Mutating a nanobody against a Hymenobacter Mor domain protein

The target is a Mor transcription activator domain-containing protein from Hymenobacter.

Target sequence: MKVIDILNQLDEKGQLVALYRSGCINVRTYAYRDVYLRWQTLRASMRYYEDNAGAVRQVAAEMEISVPSVYRAIAGMEKTTEA

Starting nanobody, numbered sequentially along the chain: QVQLVESGGGLVQPGGSLRLSCAASGSSFDLFIMGWYRQAPGKQRELVAHISGNGRTKYADSVKGRFTISRDNAKNTVYLQMNSLKPEDTAVYYCNERFKLTSSLGRRYPELFDSWGQGTQVTVSS

All structures and outcomes here are computed predictions, and none was tested in an experiment.

The first variant was T102Y in the binder's CDR3. Thr102 lay against the target's Met63 and hydrogen-bonded to its Asp34 through both backbone and side chain. Basically, T102Y pushed predicted binding nowhere, and the starting design remained the current lead. The tyrosine kept the backbone bond and reached the target's Leu37 and Arg38, which may have offset the lost side-chain bond and Met63 contact.

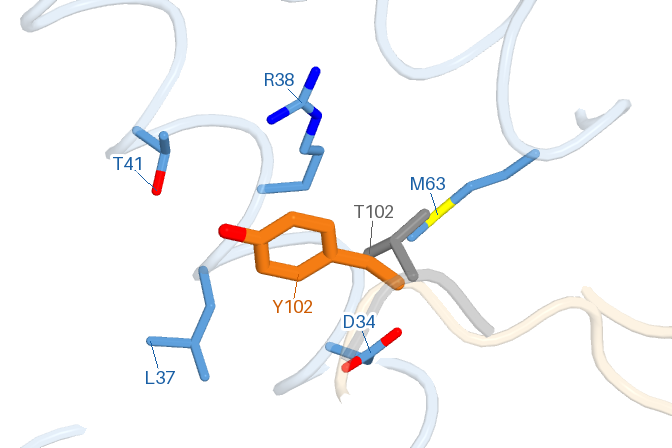
T102Y near target Asp34, Leu37, Arg38 and Met63, with the old side chain gray, the new one orange and target residues blue. Throughout, dashed lines are the polar contacts of just the one model drawn; the description keeps to bonds found in a majority of the models.

Next came D30F and L31S in CDR1. The binder's Asp30 hydrogen-bonded to target Ser69 and formed a salt bridge with Arg72, while Leu31 nestled against target Ala31, Tyr32 and Ile65. The resulting complex was likely looser than with the current lead. The model could not place this binder reliably. Losing either the charge pair or the hydrophobic contact could have been responsible.

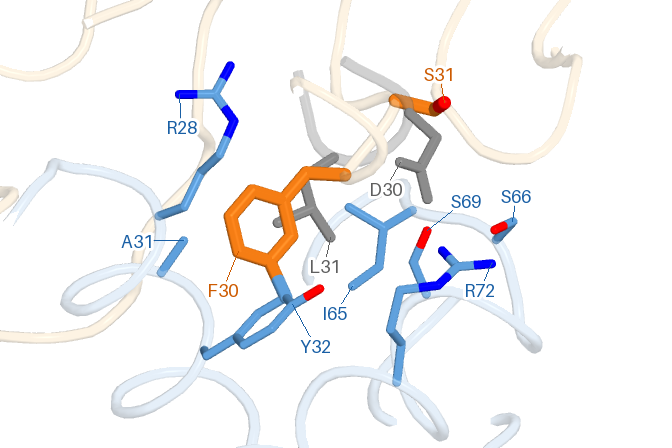
D30F and L31S with target Ala31, Tyr32, Ile65, Ser69 and Arg72.

L31S was then paired with S103G in CDR3, where Ser103 bonded to target Asp34 through its backbone and hydroxyl. Carrying both, the nanobody was probably a weaker binder than the current lead. Its position on the target was again uncertain. Glycine removes the hydroxyl and makes a loop more flexible, but its effect could not be separated from that of shrinking Leu31.

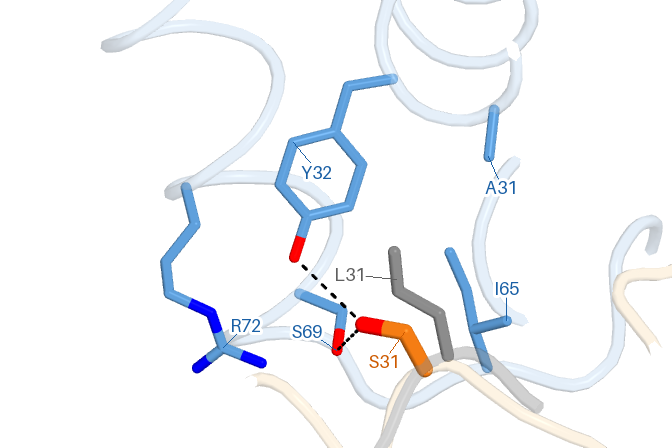
L31S with target Ala31, Tyr32 and Ile65.

K100L replaced a CDR3 lysine that touched target Met63 and formed a salt bridge with Glu64. After this mutation, the binder showed about the same predicted affinity as the current lead, which stayed in place. Leucine contacted both target residues, suggesting that an aliphatic side chain could compensate for the missing charge pair.

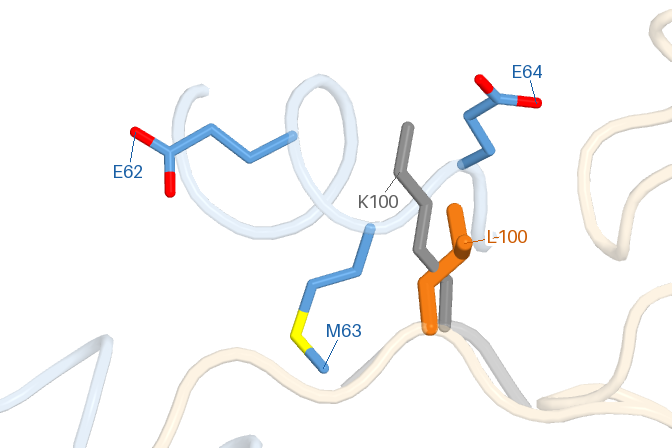
K100L with target Glu62, Met63 and Glu64.

Another variant combined S28M and L31S in CDR1, where Ser28 rested against target Arg28 and Leu31 against the Ala31, Tyr32 and Ile65 patch. Edited this way, the binder was expected to hold the target less strongly. No dependable binding arrangement emerged. All three variants containing L31S fared this way, so the leucine's hydrophobic bulk probably mattered, although that mutation was never tried alone.

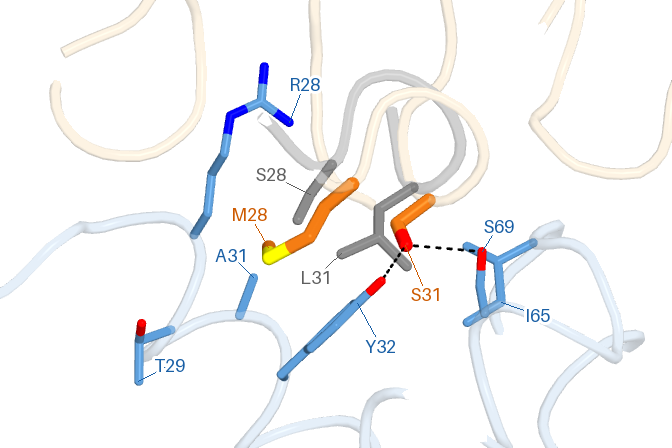
S28M and L31S with target Arg28, Ala31, Tyr32 and Ile65.

N54Y in CDR2 came with L101Y in CDR3. Asn54 made a backbone-to-backbone hydrogen bond with target Glu64 and also touched Ile65, and Leu101 lay against target Asp34. Basically, the pair left predicted binding where it was and was not kept. Tyr54 still touched Glu64 but lost the bond, and Tyr101 only grazed Asp34. New contacts from binder Asp30 to target Ser66 and from binder Leu112 to target Tyr30 may have made up the difference.

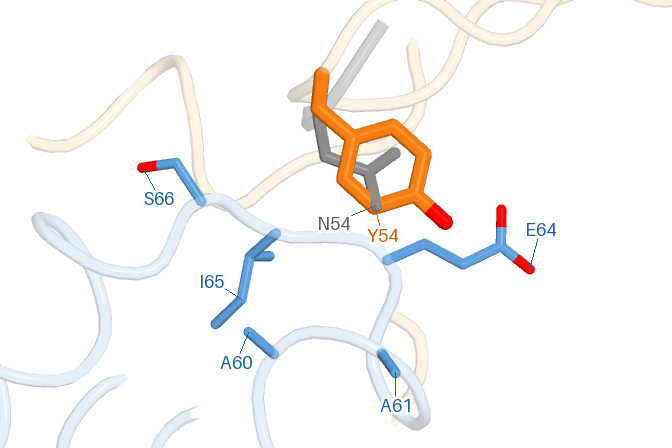
N54Y with target Glu64, Ile65 and Ser66.

G53L put a side chain on the CDR2 glycine whose backbone bonded to the backbone of target Glu64. This complex was likely looser than with the current lead. The model found no convincing placement for it. Backbone pairing requires a close approach, and leucine may have crowded the site or disfavored a loop shape open to glycine.

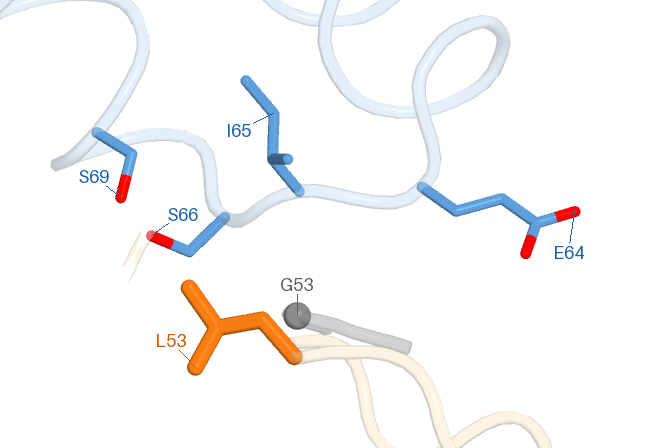
G53L with target Glu64, Ile65, Ser66 and Ser69.

F99L changed a CDR3 phenylalanine that contacted target Ala31, Asp34 and Met63. Carrying it, the nanobody was probably a stronger binder, and it became the current lead. Leucine retained only the Ala31 contact. Elsewhere, binder Ser28 gained a hydrogen bond to the backbone of target Arg28 and binder Phe113 reached target Tyr20, while binder Glu111 lost its salt bridge with target Arg21. The smaller hydrophobic side chain perhaps let the neighboring loops settle better against the target's helices.

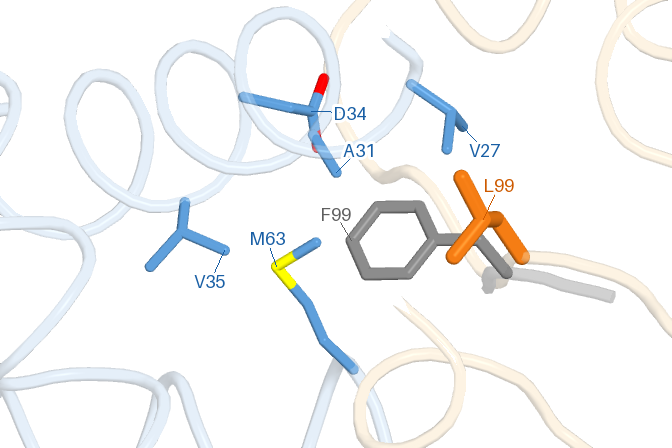
F99L with target Ala31, Asp34 and Met63.

K100E and G106N followed, both in CDR3. Lys100 was paired with target Glu64, and Gly106 only brushed target Asp34. After these mutations, the binder showed a large predicted loss in affinity relative to the current lead. Asn106 gained a hydrogen bond to Asp34, but Glu100 lost the salt bridge and merely skimmed target Asp34, Glu62 and Met63. Repulsion from this acidic surface is a plausible cause, though G106N may have contributed.

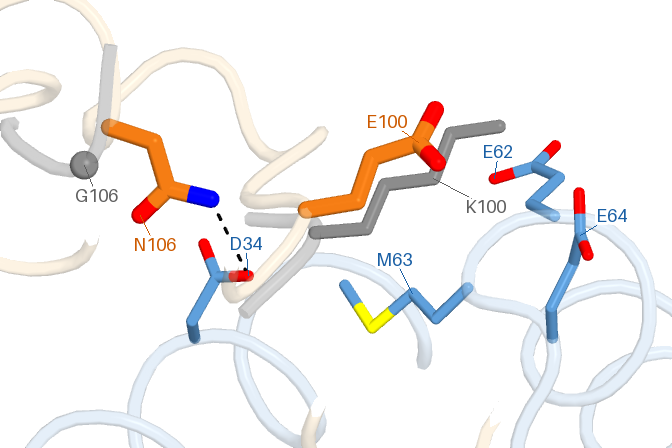
K100E and G106N with target Asp34, Glu62, Met63 and Glu64.

The next variant carried I33V in CDR1 and L112F in CDR3. Ile33 had marginal contact with target Glu64, while Leu112 leaned on target Tyr20 and Arg21 and bonded to Tyr20 through its backbone. With these changes, the binder was expected to bind less strongly than the current lead. Val33 had no consistent target contact, whereas Phe112 kept the leucine's contacts and added target Val17. The contacts do not clearly explain the decline.

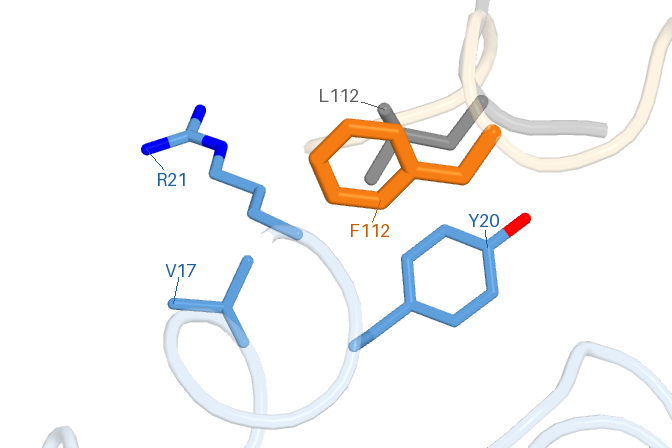
L112F with target Val17, Tyr20 and Arg21.

D30A was tried with S52T in CDR2. Asp30 still engaged target Ser69 and Arg72, and Ser52 sat against target Glu64. Basically, the pair pushed predicted binding downward. Ala30 lost both polar interactions, while Thr52 stayed against Glu64. Binder Thr102 picked up target Arg38, but Ser28 lost its bond to target Arg28. Either the missing carboxylate or threonine's extra methyl beside the paired backbones might have been the cost.

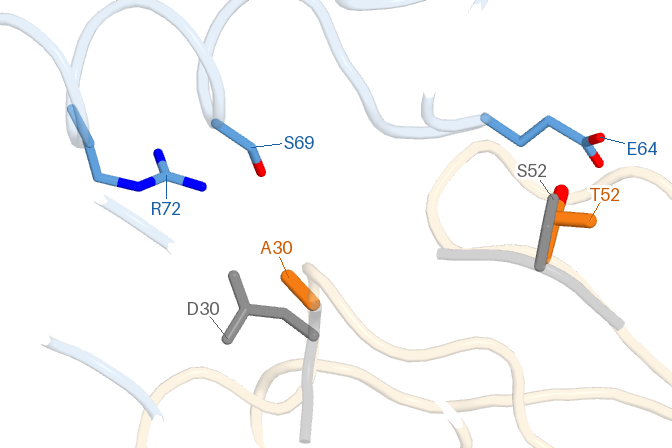
D30A and S52T with target Glu64, Ser69 and Arg72.

S52A came with P110S, changing the serine beside target Glu64 and a CDR3 proline that had no lasting target contact. This complex was likely tighter than with the current lead, and the variant took its place. Ala52 still met Glu64, and Ser110 stayed off the target. Binder Ser103 gained contacts with target Leu37 and Arg38, and Leu105 with Leu37. In CDR1, Ser28 lost its bond to target Arg28, and Asp30 its links to Ser69 and Arg72. The binder may have shifted to favor CDR3, but neither mutation can be credited alone.

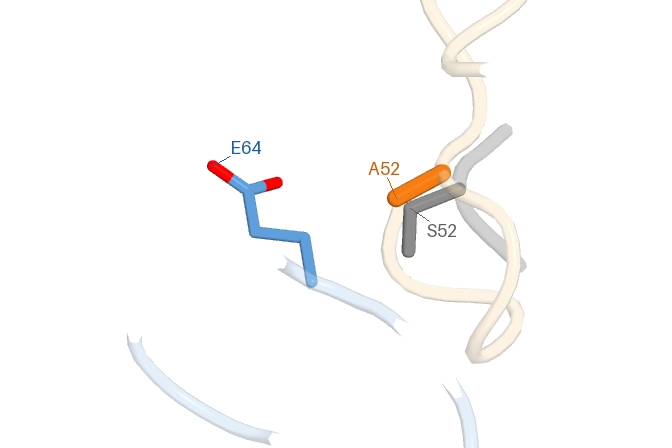
S52A with target Glu64.

R107Y and F113L were both in CDR3. Arg107 scarcely reached target Asp34, while Phe113 lay among target Tyr20, Val27 and Tyr30. Carrying the pair, the nanobody was probably a much weaker binder than the current lead. Tyr107 made no steady contact, and Leu113 held only Val27. Binder Asp30 and Leu31 swung from target Arg28 back to earlier partners, and Lys100 left target Met63. Losing the ring between two tyrosines is a likely reason, though removing a positive charge near Asp34 could also have hurt.

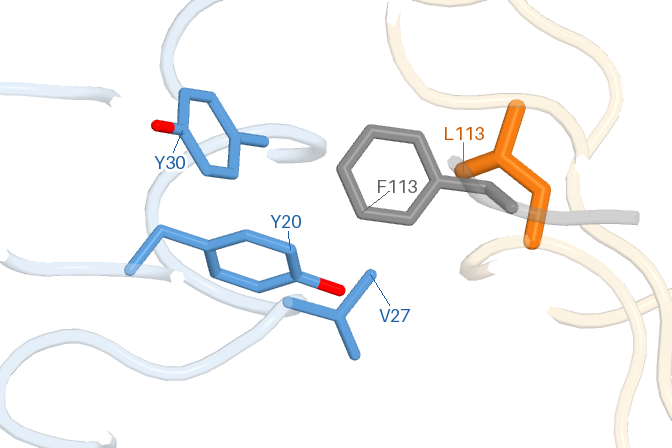
F113L with target Tyr20, Val27 and Tyr30.

K100Y replaced the lysine that lay along target Met63 and Glu64 and formed a salt bridge with the latter. After this mutation, predicted affinity fell far below that of the current lead. Tyrosine touched both residues without the salt bridge, as leucine had done harmlessly in the starting design, so contacts alone do not explain the drop. The rigid ring may have fitted poorly, or the charge may have mattered more in this lead.

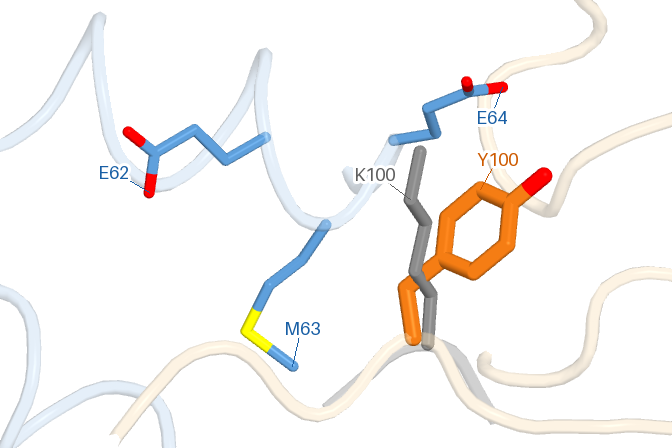
K100Y with target Glu62, Met63 and Glu64.

S28N in CDR1 was combined with D114N in CDR3. Ser28 by now only grazed target Val27 and Arg28, and Asp114 had no regular target contact. So edited, the binder was expected to bind more strongly, and it became the current lead. Asn28 sat more fully against both target residues, Asn114 stayed clear, and binder Asp30 lost its salt bridge with target Arg28. Asparagine's longer reach at position 28 may have helped, as may one less negative charge, but the two were not separated.

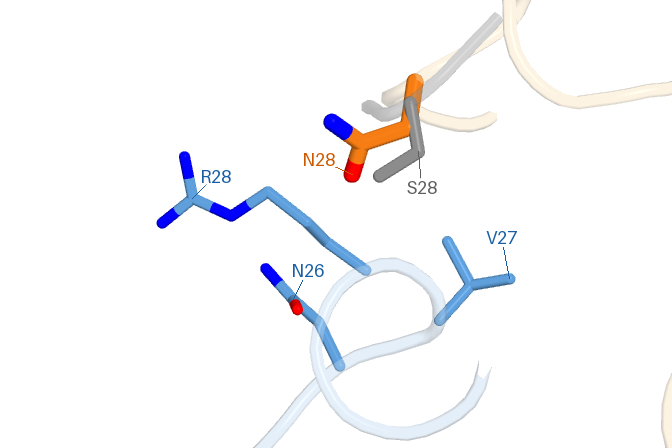
S28N with target Asn26, Val27 and Arg28.

S103Y changed the CDR3 serine that bonded to target Asp34 through backbone and hydroxyl and touched Leu37 and Arg38. Basically, S103Y pushed predicted binding sharply downward. Tyrosine kept the backbone bond and the neighboring contacts but lost the side-chain bond. Binder Lys100, Leu105 and Tyr109 lost contacts with target Glu62, Leu37 and Asp11, respectively. New contacts in CDR1 and from binder Ser104 to Asp34 evidently did not compensate, suggesting that the ring displaced a closely fitted loop.

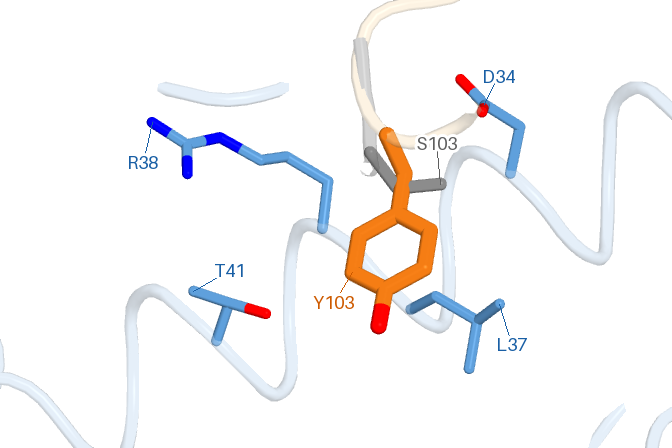
S103Y with target Asp34, Leu37 and Arg38.

The best design overall carried S28N, S52A, F99L, P110S and D114N. Its interface was modelled with confidence, and its predicted binding was far better than that of the start.

Final sequence: QVQLVESGGGLVQPGGSLRLSCAASGSNFDLFIMGWYRQAPGKQRELVAHIAGNGRTKYADSVKGRFTISRDNAKNTVYLQMNSLKPEDTAVYYCNERLKLTSSLGRRYSELFNSWGQGTQVTVSS

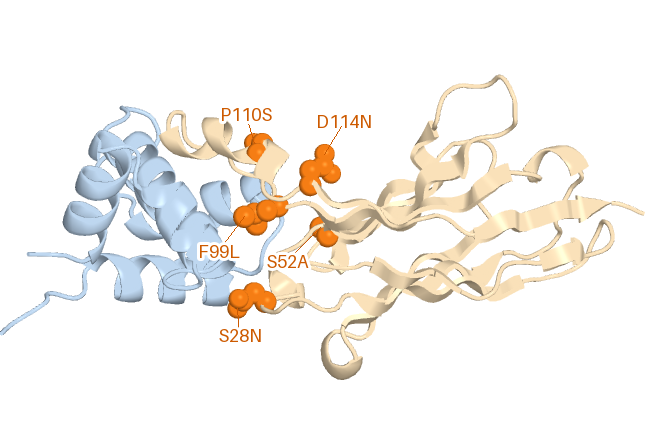
The final complex, with the target pale blue, the binder pale orange and side chains that differ from the start as orange spheres.

The predictions favor a binder that engages three parts of this target. At target Asp34, binder positions 102 and 103 supplied backbone and hydroxyl hydrogen bonds, with a small serine preferred at 103 and more room at 102. Around target Glu64, they favor Gly53 for backbone pairing, a small residue at 52, and lysine at 100, where leucine was also tolerated in the starting design. Against target Tyr20, Val27 and Tyr30, they favor keeping the aromatic Phe113, with Leu112 beside it.

Leucine was preferred to phenylalanine at binder position 99, facing target Ala31. In CDR1, the favored design kept hydrophobic Leu31 and had Asn28 against target Val27 and Arg28, while the salt bridges of binder Asp30 proved dispensable. The predictions argue most directly against leucine at 53 and tyrosine at 100 or 103. On the less certain evidence of paired mutations, they also discourage serine at 31, glutamate at 100 and loss of the ring at 113.